# Shaping a nanobody against a chemokine domain

The target is a chemokine interleukin-8-like domain-containing protein, possibly just one domain of it. The site spans its N-terminal strand, central loops and C-terminal helix.

Target sequence: STAILEANGSYQNCRCMKHTSDFIHPKKYESIEIIPLGGACRTTEIILKLKKGPKVCVNPNAPWMKKVLSNL

Starting nanobody: QVQLVESGGGLVQPGGSLRLSCAASGFTFSDDMMTWVRQAPGKGPEWIAVILINGRALRTDSTKGRFTISRDNAKNTLYLQMTSLKPEDTALYYCAKDSDEYPGSYYRGPGTQVTVSS

Computed backbone of the complex, before any changes:
């Protein structure tokens, strides 16, 4: 059967207001936080803690990010 | 089109075990992270575990290590091995993936009911 698209609901409480698809070199990361879909946010959130600078929200569908996740 | 179908739920006594399956089709299963989510009546959804493309898994703290997610990319199937089940685990369990084409949304199956009761 066809999967159900969960798009409805009056409320999301996501940590990321927007995200980047721009490449960020792995040498800059201190850690990667993955918050799976199915909680307060309907989409998976990937948040990079940089060694220097602010935390960055990254588009989980960016091909470079998928490659980073595959090497963890 | 994305298809997700769960199975393996049922009625079990406290302390029992179940293995849930999620059969996937309509997308390249091996290219996506996959998540198990549960929803008890009157409550919001709660993610249980996610498995990454490389097979590494993350689990929610609330299940205290009793549930293990796995995948078989050759069979396009996601699994959840549940052990030491408790009444508070009673819920509809479904597998899910992010939607690429509908931002702010995810696909899920219809779910499989797990009921833990004496």
């Amino acid at each position: 059967s066809t999967a159900i698209l969960e798009a409805n609901g009056s409320y999301q409480n996501c940590r990321c207001m927007k995200h980047t698809s721009d490449f960020i070199h792995p040498k800059k990361y201190e850690s990667i936080e993955i918050i799976p879909l199915g909680g307060a946010c309907r989409t998976t959130e990937i948040i990079l803690k940089l060694k220097k600078g602010p935390k960055v929200c990254v588009n989980p569908n960016a091909p470079w990010m998928k490659k980073v996740l595959s090497n963890l | 089109q994305v298809q997700l179908v769960e199975s393996g739920g049922g009625l079990v006594q406290p302390g029992g075990s179940l293995r849930l399956s999620c059969a996937a089709s309509g997308f390249t299963f091996s290219d996506d992270m996959m998540t198990w989510v549960r929803q008890a009546p009157g409550k919001g959804p709660e993610w249980i575990a996610v498995i990454l493309i490389n097979g590494r898994a993350l689990r929610t703290d609330s299940t205290k290590g009793r549930f293990t997610i796995s995948r078989d990319n050759a069979k396009n199937t996601l699994y959840l091995q549940m052990t030491s089940l408790k009444p508070e685990d009673t819920a509809l369990y479904y597998c899910a993936k992010d939607s690429d084409e509908y931002p702010g949304s995810y696909y899920r199956g219809p779910g499989t009911q797990v009921t833990v009761s004496s």

All structures and binding outcomes here are computed rather than measured. Each round mutates the template, the best design so far. Numbering runs sequentially along each chain, not by an antibody scheme, and residues belong to the nanobody unless marked as the target's.

## The target's N-terminal strand and C-terminal helix

Is Ser105Arg/Tyr107Phe an upgrade over the starting design? No, it's a predicted downgrade. In CDR3, Phe107 keeps the tyrosine's packing against target Ala3 and Leu5, while Arg105 touches target Leu5 but loses serine's contact with target Ala7. Either mutation could be responsible.

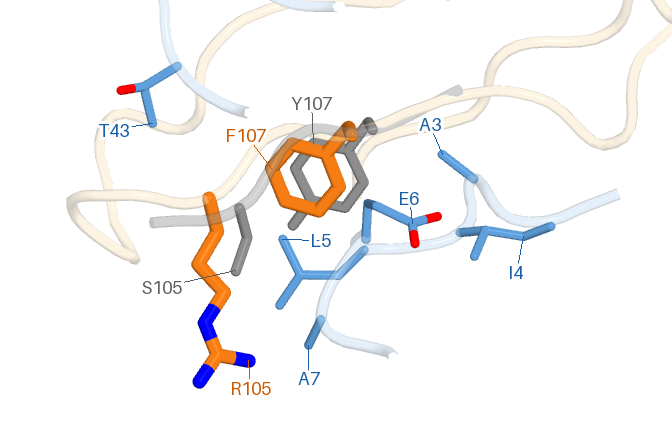
Ser105Arg/Tyr107Phe near target Ala3, Leu5 and Ala7, with old side chains gray, new ones orange and target residues blue. Each close-up shows one of several predicted models, with close polar atoms joined by dashes; only those that persist from model to model count as bonds in the text.

What is the expected outcome of Ser105Lys? Binding is likely impaired. Lysine adds target Glu6 to serine's contacts, and Ser99 gains a backbone hydrogen bond to target Asn61. However, Gly104 loses its bond to target Arg42 and Val2 its packing against target Ala3, so the longer side chain may unsettle its surroundings.

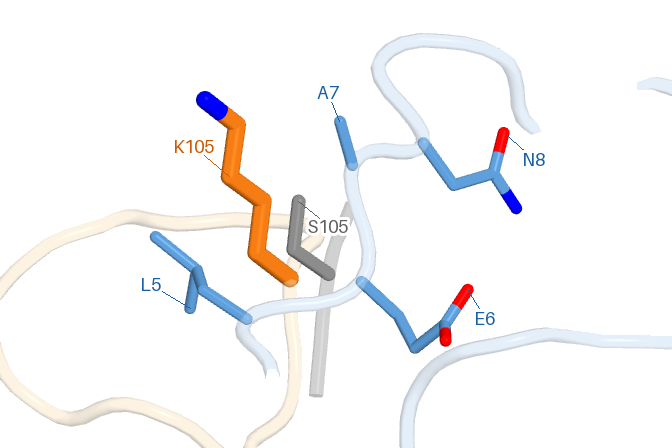
Ser105Lys beside target Leu5, Glu6 and Ala7.

Does Ile53Leu raise binding? It does in the prediction, and it joins the template. This CDR2 isoleucine rests against target Lys66, whereas leucine also reaches target Ser70, one helical turn along. Moving the side chain's branch point seems to improve the fit without adding bulk.

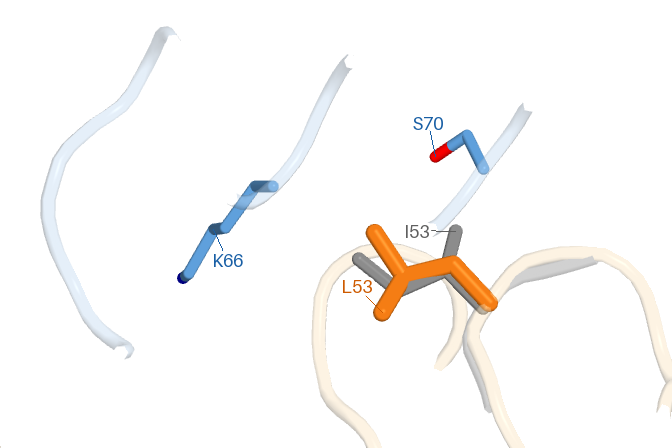
Ile53Leu beside target Lys66 and Ser70.

Does Ser105Lys retain less affinity than this new template? Yes, it is predicted to retain less. Lysine touches target Leu5 and Ala7 just as serine does. Elsewhere, Val5 meets target Thr2, but Val2, Gln3 and Leu4 lose contacts with the target's N-terminus, which may explain the cost.

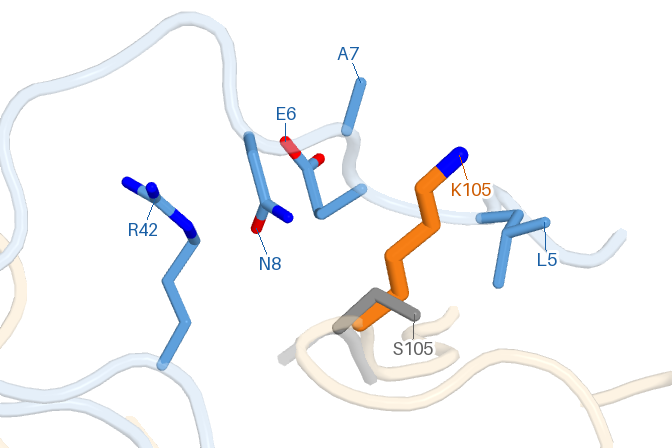
Ser105Lys near target Leu5, Ala7 and Arg42.

## CDR3 and the target's loops

Is Ser99Gly an upgrade for binding? Yes, it's a modelled upgrade, carried forward with Leu53. Serine only grazes target Leu5 and Asn61, whereas Gly99 and its neighbor Asp100 both form backbone hydrogen bonds to that asparagine. Tyr102 also gains packing against target His19 and Thr43, though Val2 and Gln3 lose contacts. Glycine's flexibility plausibly lets CDR3 settle closer.

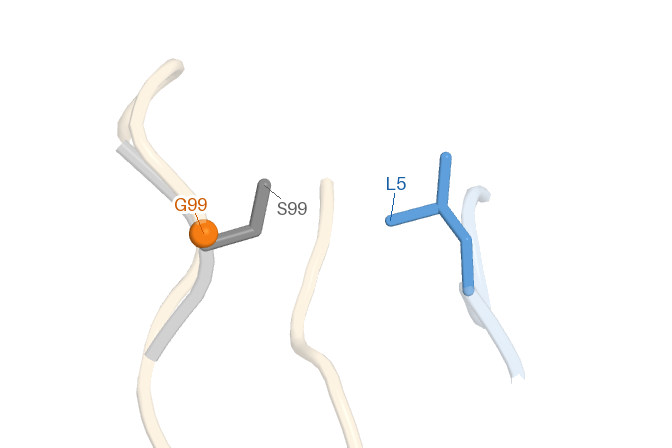
Ser99Gly near target Leu5.

How is Lys97Phe/Asp98Thr expected to fare? Binding is likely much impaired. Position 97 hardly reaches target Leu37 with either side chain. Asp98 hydrogen-bonds to both the backbone and side chain of target Thr44; threonine keeps only the backbone bond and shifts its packing to target Thr43. Tyr102 also loses its newly gained packing. The damage cannot be assigned to either mutation alone.

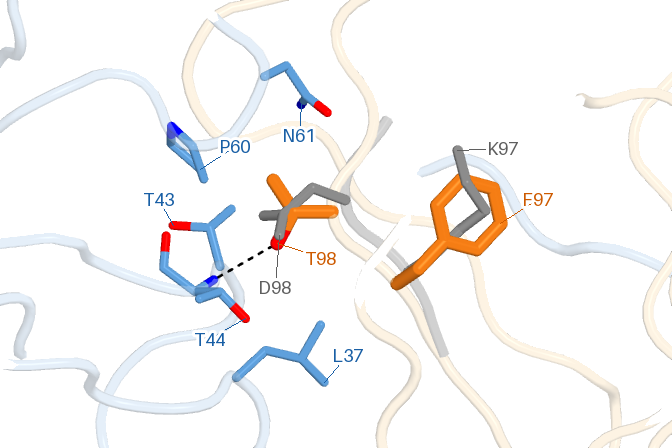
Lys97Phe/Asp98Thr near target Leu37, Thr43 and Thr44.

Does Met33Ile/Tyr102Asp raise binding? It doesn't; it sharply lowers predicted binding. In CDR1, position 33 trades target Thr44 for target Leu69. Tyr102 nestles among target His19, Thr43, Thr44, Asn59 and Pro60 and hydrogen-bonds to the backbone of target Thr44, while aspartate holds no lasting contact. Losing the ring looks costly, though this round does not separate the mutations.

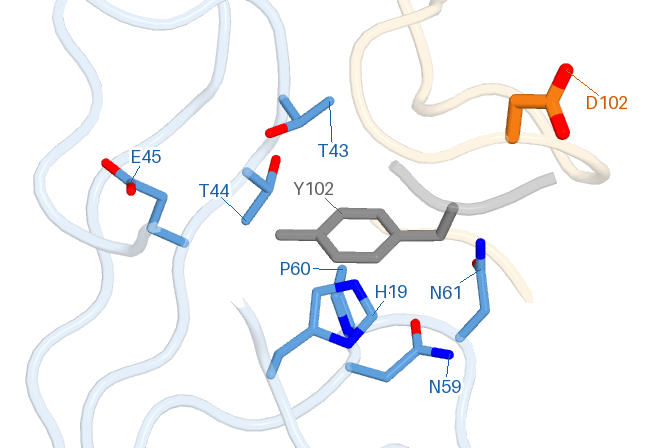
Tyr102Asp among target His19, Thr43, Thr44, Asn59 and Pro60.

Does Tyr102Lys retain less affinity than the template? Yes, far less by prediction. Lysine keeps none of the tyrosine's contacts, and Asp100, Pro103 and Gly104 lose interactions too. The flat aromatic ring appears to anchor this stretch of CDR3 in a way a flexible, charged chain cannot.

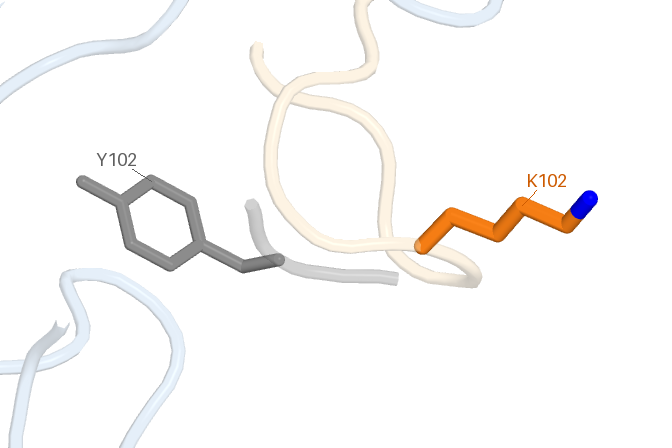
Tyr102Lys, with the old binder laid onto the new pose.

Is Ser105Trp an upgrade? No, it's a computed downgrade. In this template serine only brushes target Leu5, Glu6 and Ala7, while tryptophan lies against them. The added contacts do not explain the decline.

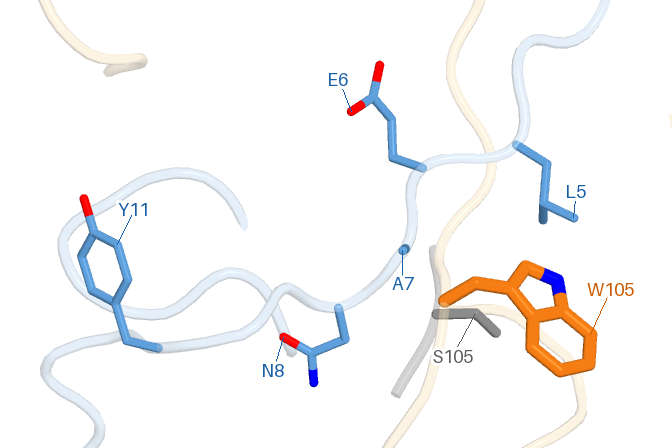
Ser105Trp beside target Leu5, Glu6 and Ala7.

## The middle of the interface

What is expected of Met33Ile alone? Binding is likely comparable to the template's. Isoleucine again exchanges target Thr44 for the hydrophobic target Leu69, while Thr35 gains target Leu37 and Leu58 loses target Ile34. The mutation is not kept here, but its neutrality points to Tyr102Asp as the harmful half of the earlier pair.

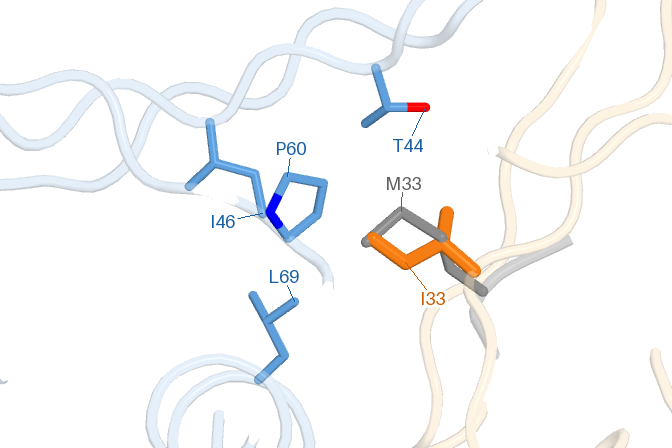
Met33Ile near target Thr44 and Leu69.

Does Asp98His raise binding? It doesn't; modelled binding falls steeply. Histidine touches target Thr44 and Pro60 and hydrogen-bonds to target Asn61, but gives up aspartate's bonds to target Thr44. Backbone bonds from Trp47, Gly104 and Tyr106 to the target also vanish, suggesting that the bulkier ring disturbs how the nanobody sits.

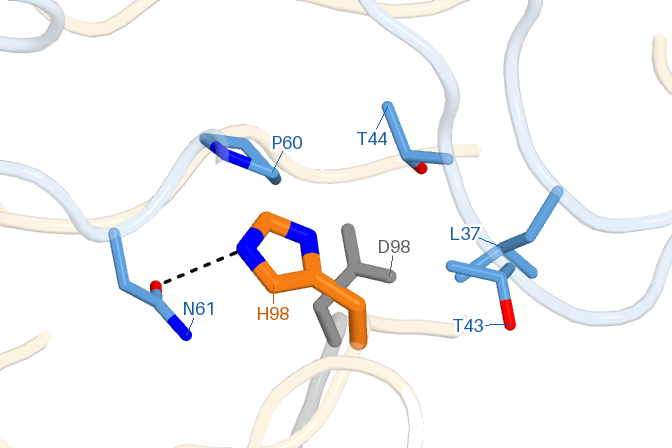
Asp98His near target Thr44, Pro60 and Asn61.

Does Val50Asn leave less affinity than the template has? Yes, it is expected to leave far less. Both side chains reach from CDR2 to target Pro36, but a polar amide is probably a poor partner for that nonpolar ring. Although Asp98 gains target Leu37, contacts made by Pro45, Asp100 and Pro103 are lost.

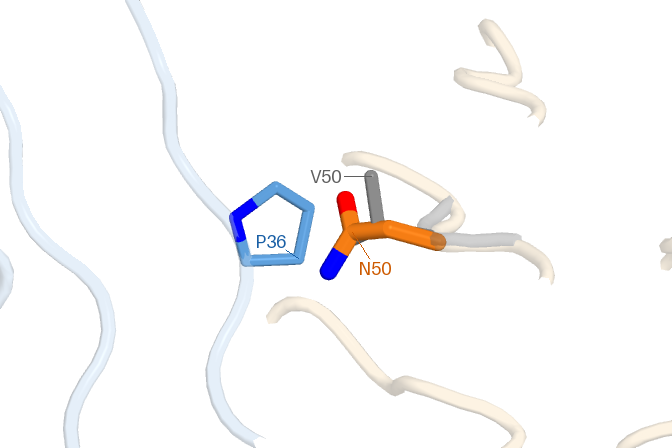
Val50Asn beside target Pro36.

Is Tyr102Gln an upgrade for binding? No, it's predicted to be a downgrade. Glutamine finds no stable hold where tyrosine sits, and Asp100 and Gly104 lose their backbone bonds to target Asn61 and Asn8, respectively. The setback is milder than with lysine, perhaps because glutamine is uncharged.

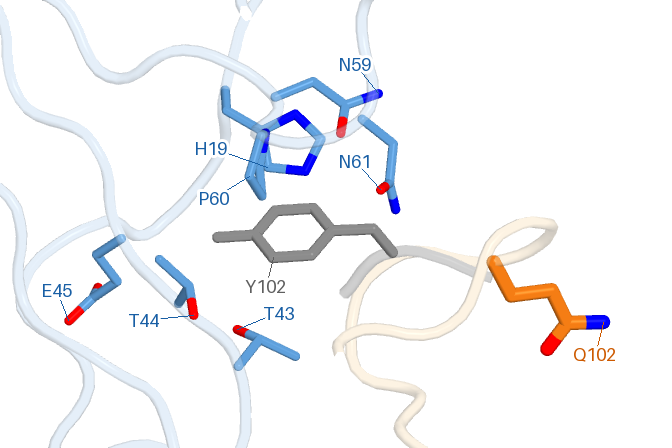
Tyr102Gln near target His19, Thr43, Thr44 and Pro60.

## The helix and the surfaces around it

What outcome is expected from Met33Ile/Asn54Gly? Binding is likely improved, and both mutations enter the template. Position 33 again moves from target Thr44 to target Leu69. Gly54 gives up asparagine's hydrogen bonds to the backbone of target Ser70 and Leu72 and only skims the helix, yet Leu52 now reaches target Leu72 and Leu53 reaches target Leu69. Since Met33Ile alone is neutral, glycine, by itself or together with Ile33, may let these hydrophobic side chains close in.

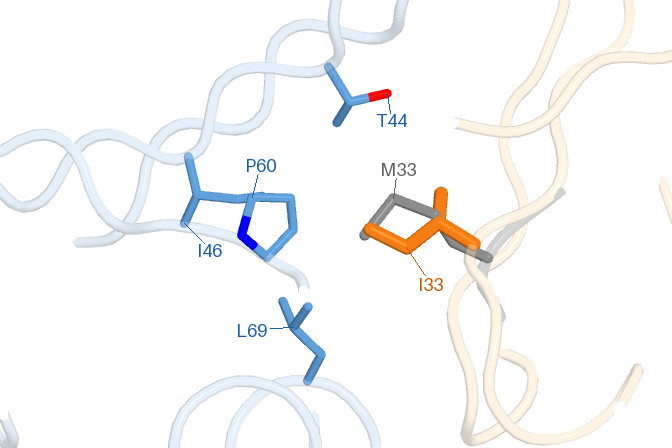
Met33Ile near target Thr44, Ile46 and Leu69.

Does Ser105Lys raise binding on this template? It doesn't; predicted binding is flat, and serine stays. Lysine leans against the oppositely charged target Glu6, which serine scarcely touches, but forms no salt bridge. Its earlier penalty seems to depend on the surrounding design.

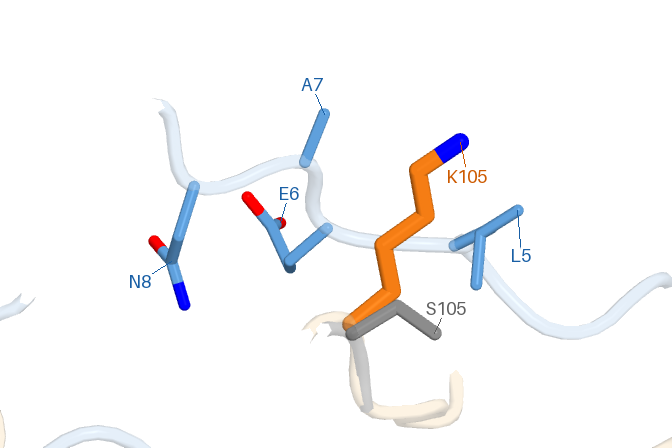
Ser105Lys beside target Leu5, Glu6, Ala7 and Asn8.

Does Leu58Phe retain less affinity than the template? No, it is computed to retain about the same, and leucine stays. The ring loses most of leucine's contact with target Ile34, while Arg108 gains a salt bridge with target Glu6 that may offset the loss.

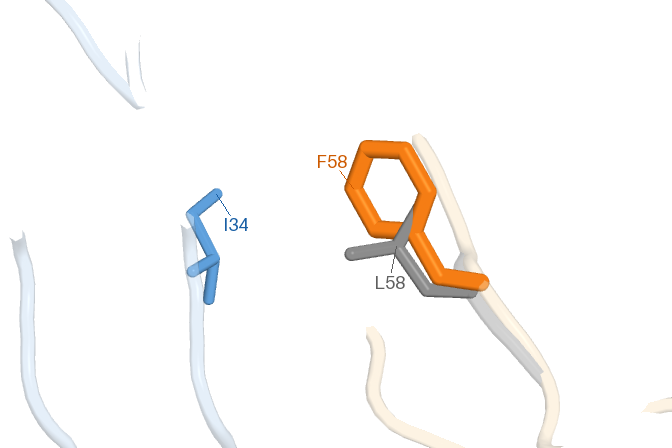
Leu58Phe beside target Ile34.

Is Tyr102Lys an upgrade with Ile33 and Gly54 in place? No, it's a large predicted downgrade. The tyrosine's packing and its bond to target Thr44 disappear again, and Pro103 loses target His19. The added packing at the helix apparently cannot compensate.

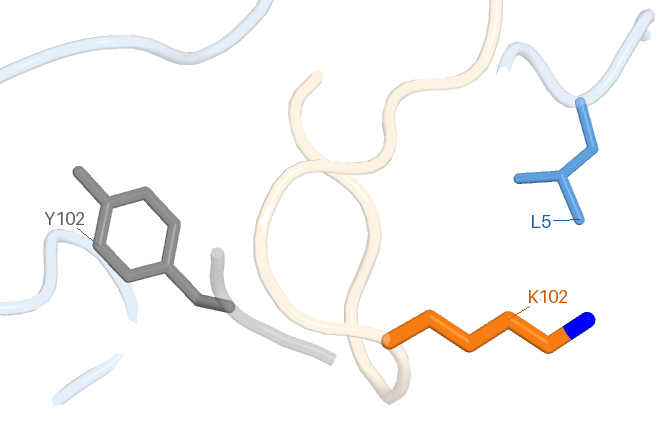
Tyr102Lys near target Leu5, with the old binder laid onto the new pose.

## The whole interface

The best design carries Met33Ile/Ile53Leu/Asn54Gly/Ser99Gly. It is predicted to bind far better than the start, with a confidently modelled interface.

Final sequence: QVQLVESGGGLVQPGGSLRLSCAASGFTFSDDIMTWVRQAPGKGPEWIAVILLGGRALRTDSTKGRFTISRDNAKNTLYLQMTSLKPEDTALYYCAKDGDEYPGSYYRGPGTQVTVSS

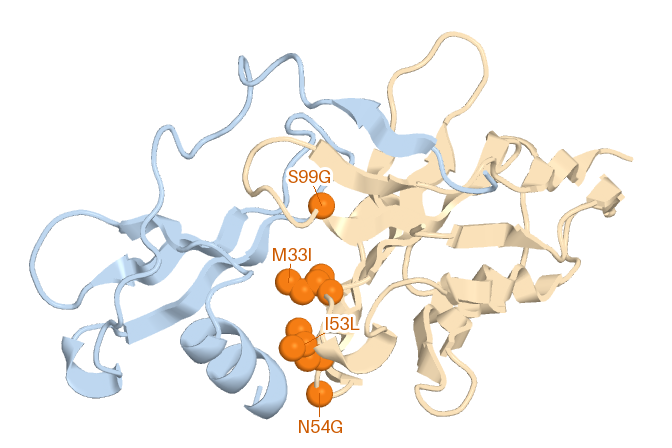
The final complex, with the target pale blue, the binder pale orange and the side chains that differ from the start as orange spheres.

At the target's loops, the predictions favor an aromatic anchor in Tyr102, a compact hydrogen-bond acceptor in Asp98 facing target Thr44, and a flexible Gly99 whose backbone reaches target Asn61. They prefer nonpolar Val50 against target Pro36. Around the helix, they favor hydrophobic Ile33, Leu52 and Leu53 in combination with Gly54, while Asp32 keeps a salt bridge with target Lys66. Backbone bonds complete the modelled interface, from Glu46 and Trp47 to target Gly38, and from Gly104, Tyr106 and Arg108 along the target's N-terminal stretch.

The predictions disfavor charged or amide side chains at 102, histidine at 98 and asparagine at 50. Position 105 is best left as a small serine, since no larger replacement tried there improves predicted binding, even when it touches more of the target.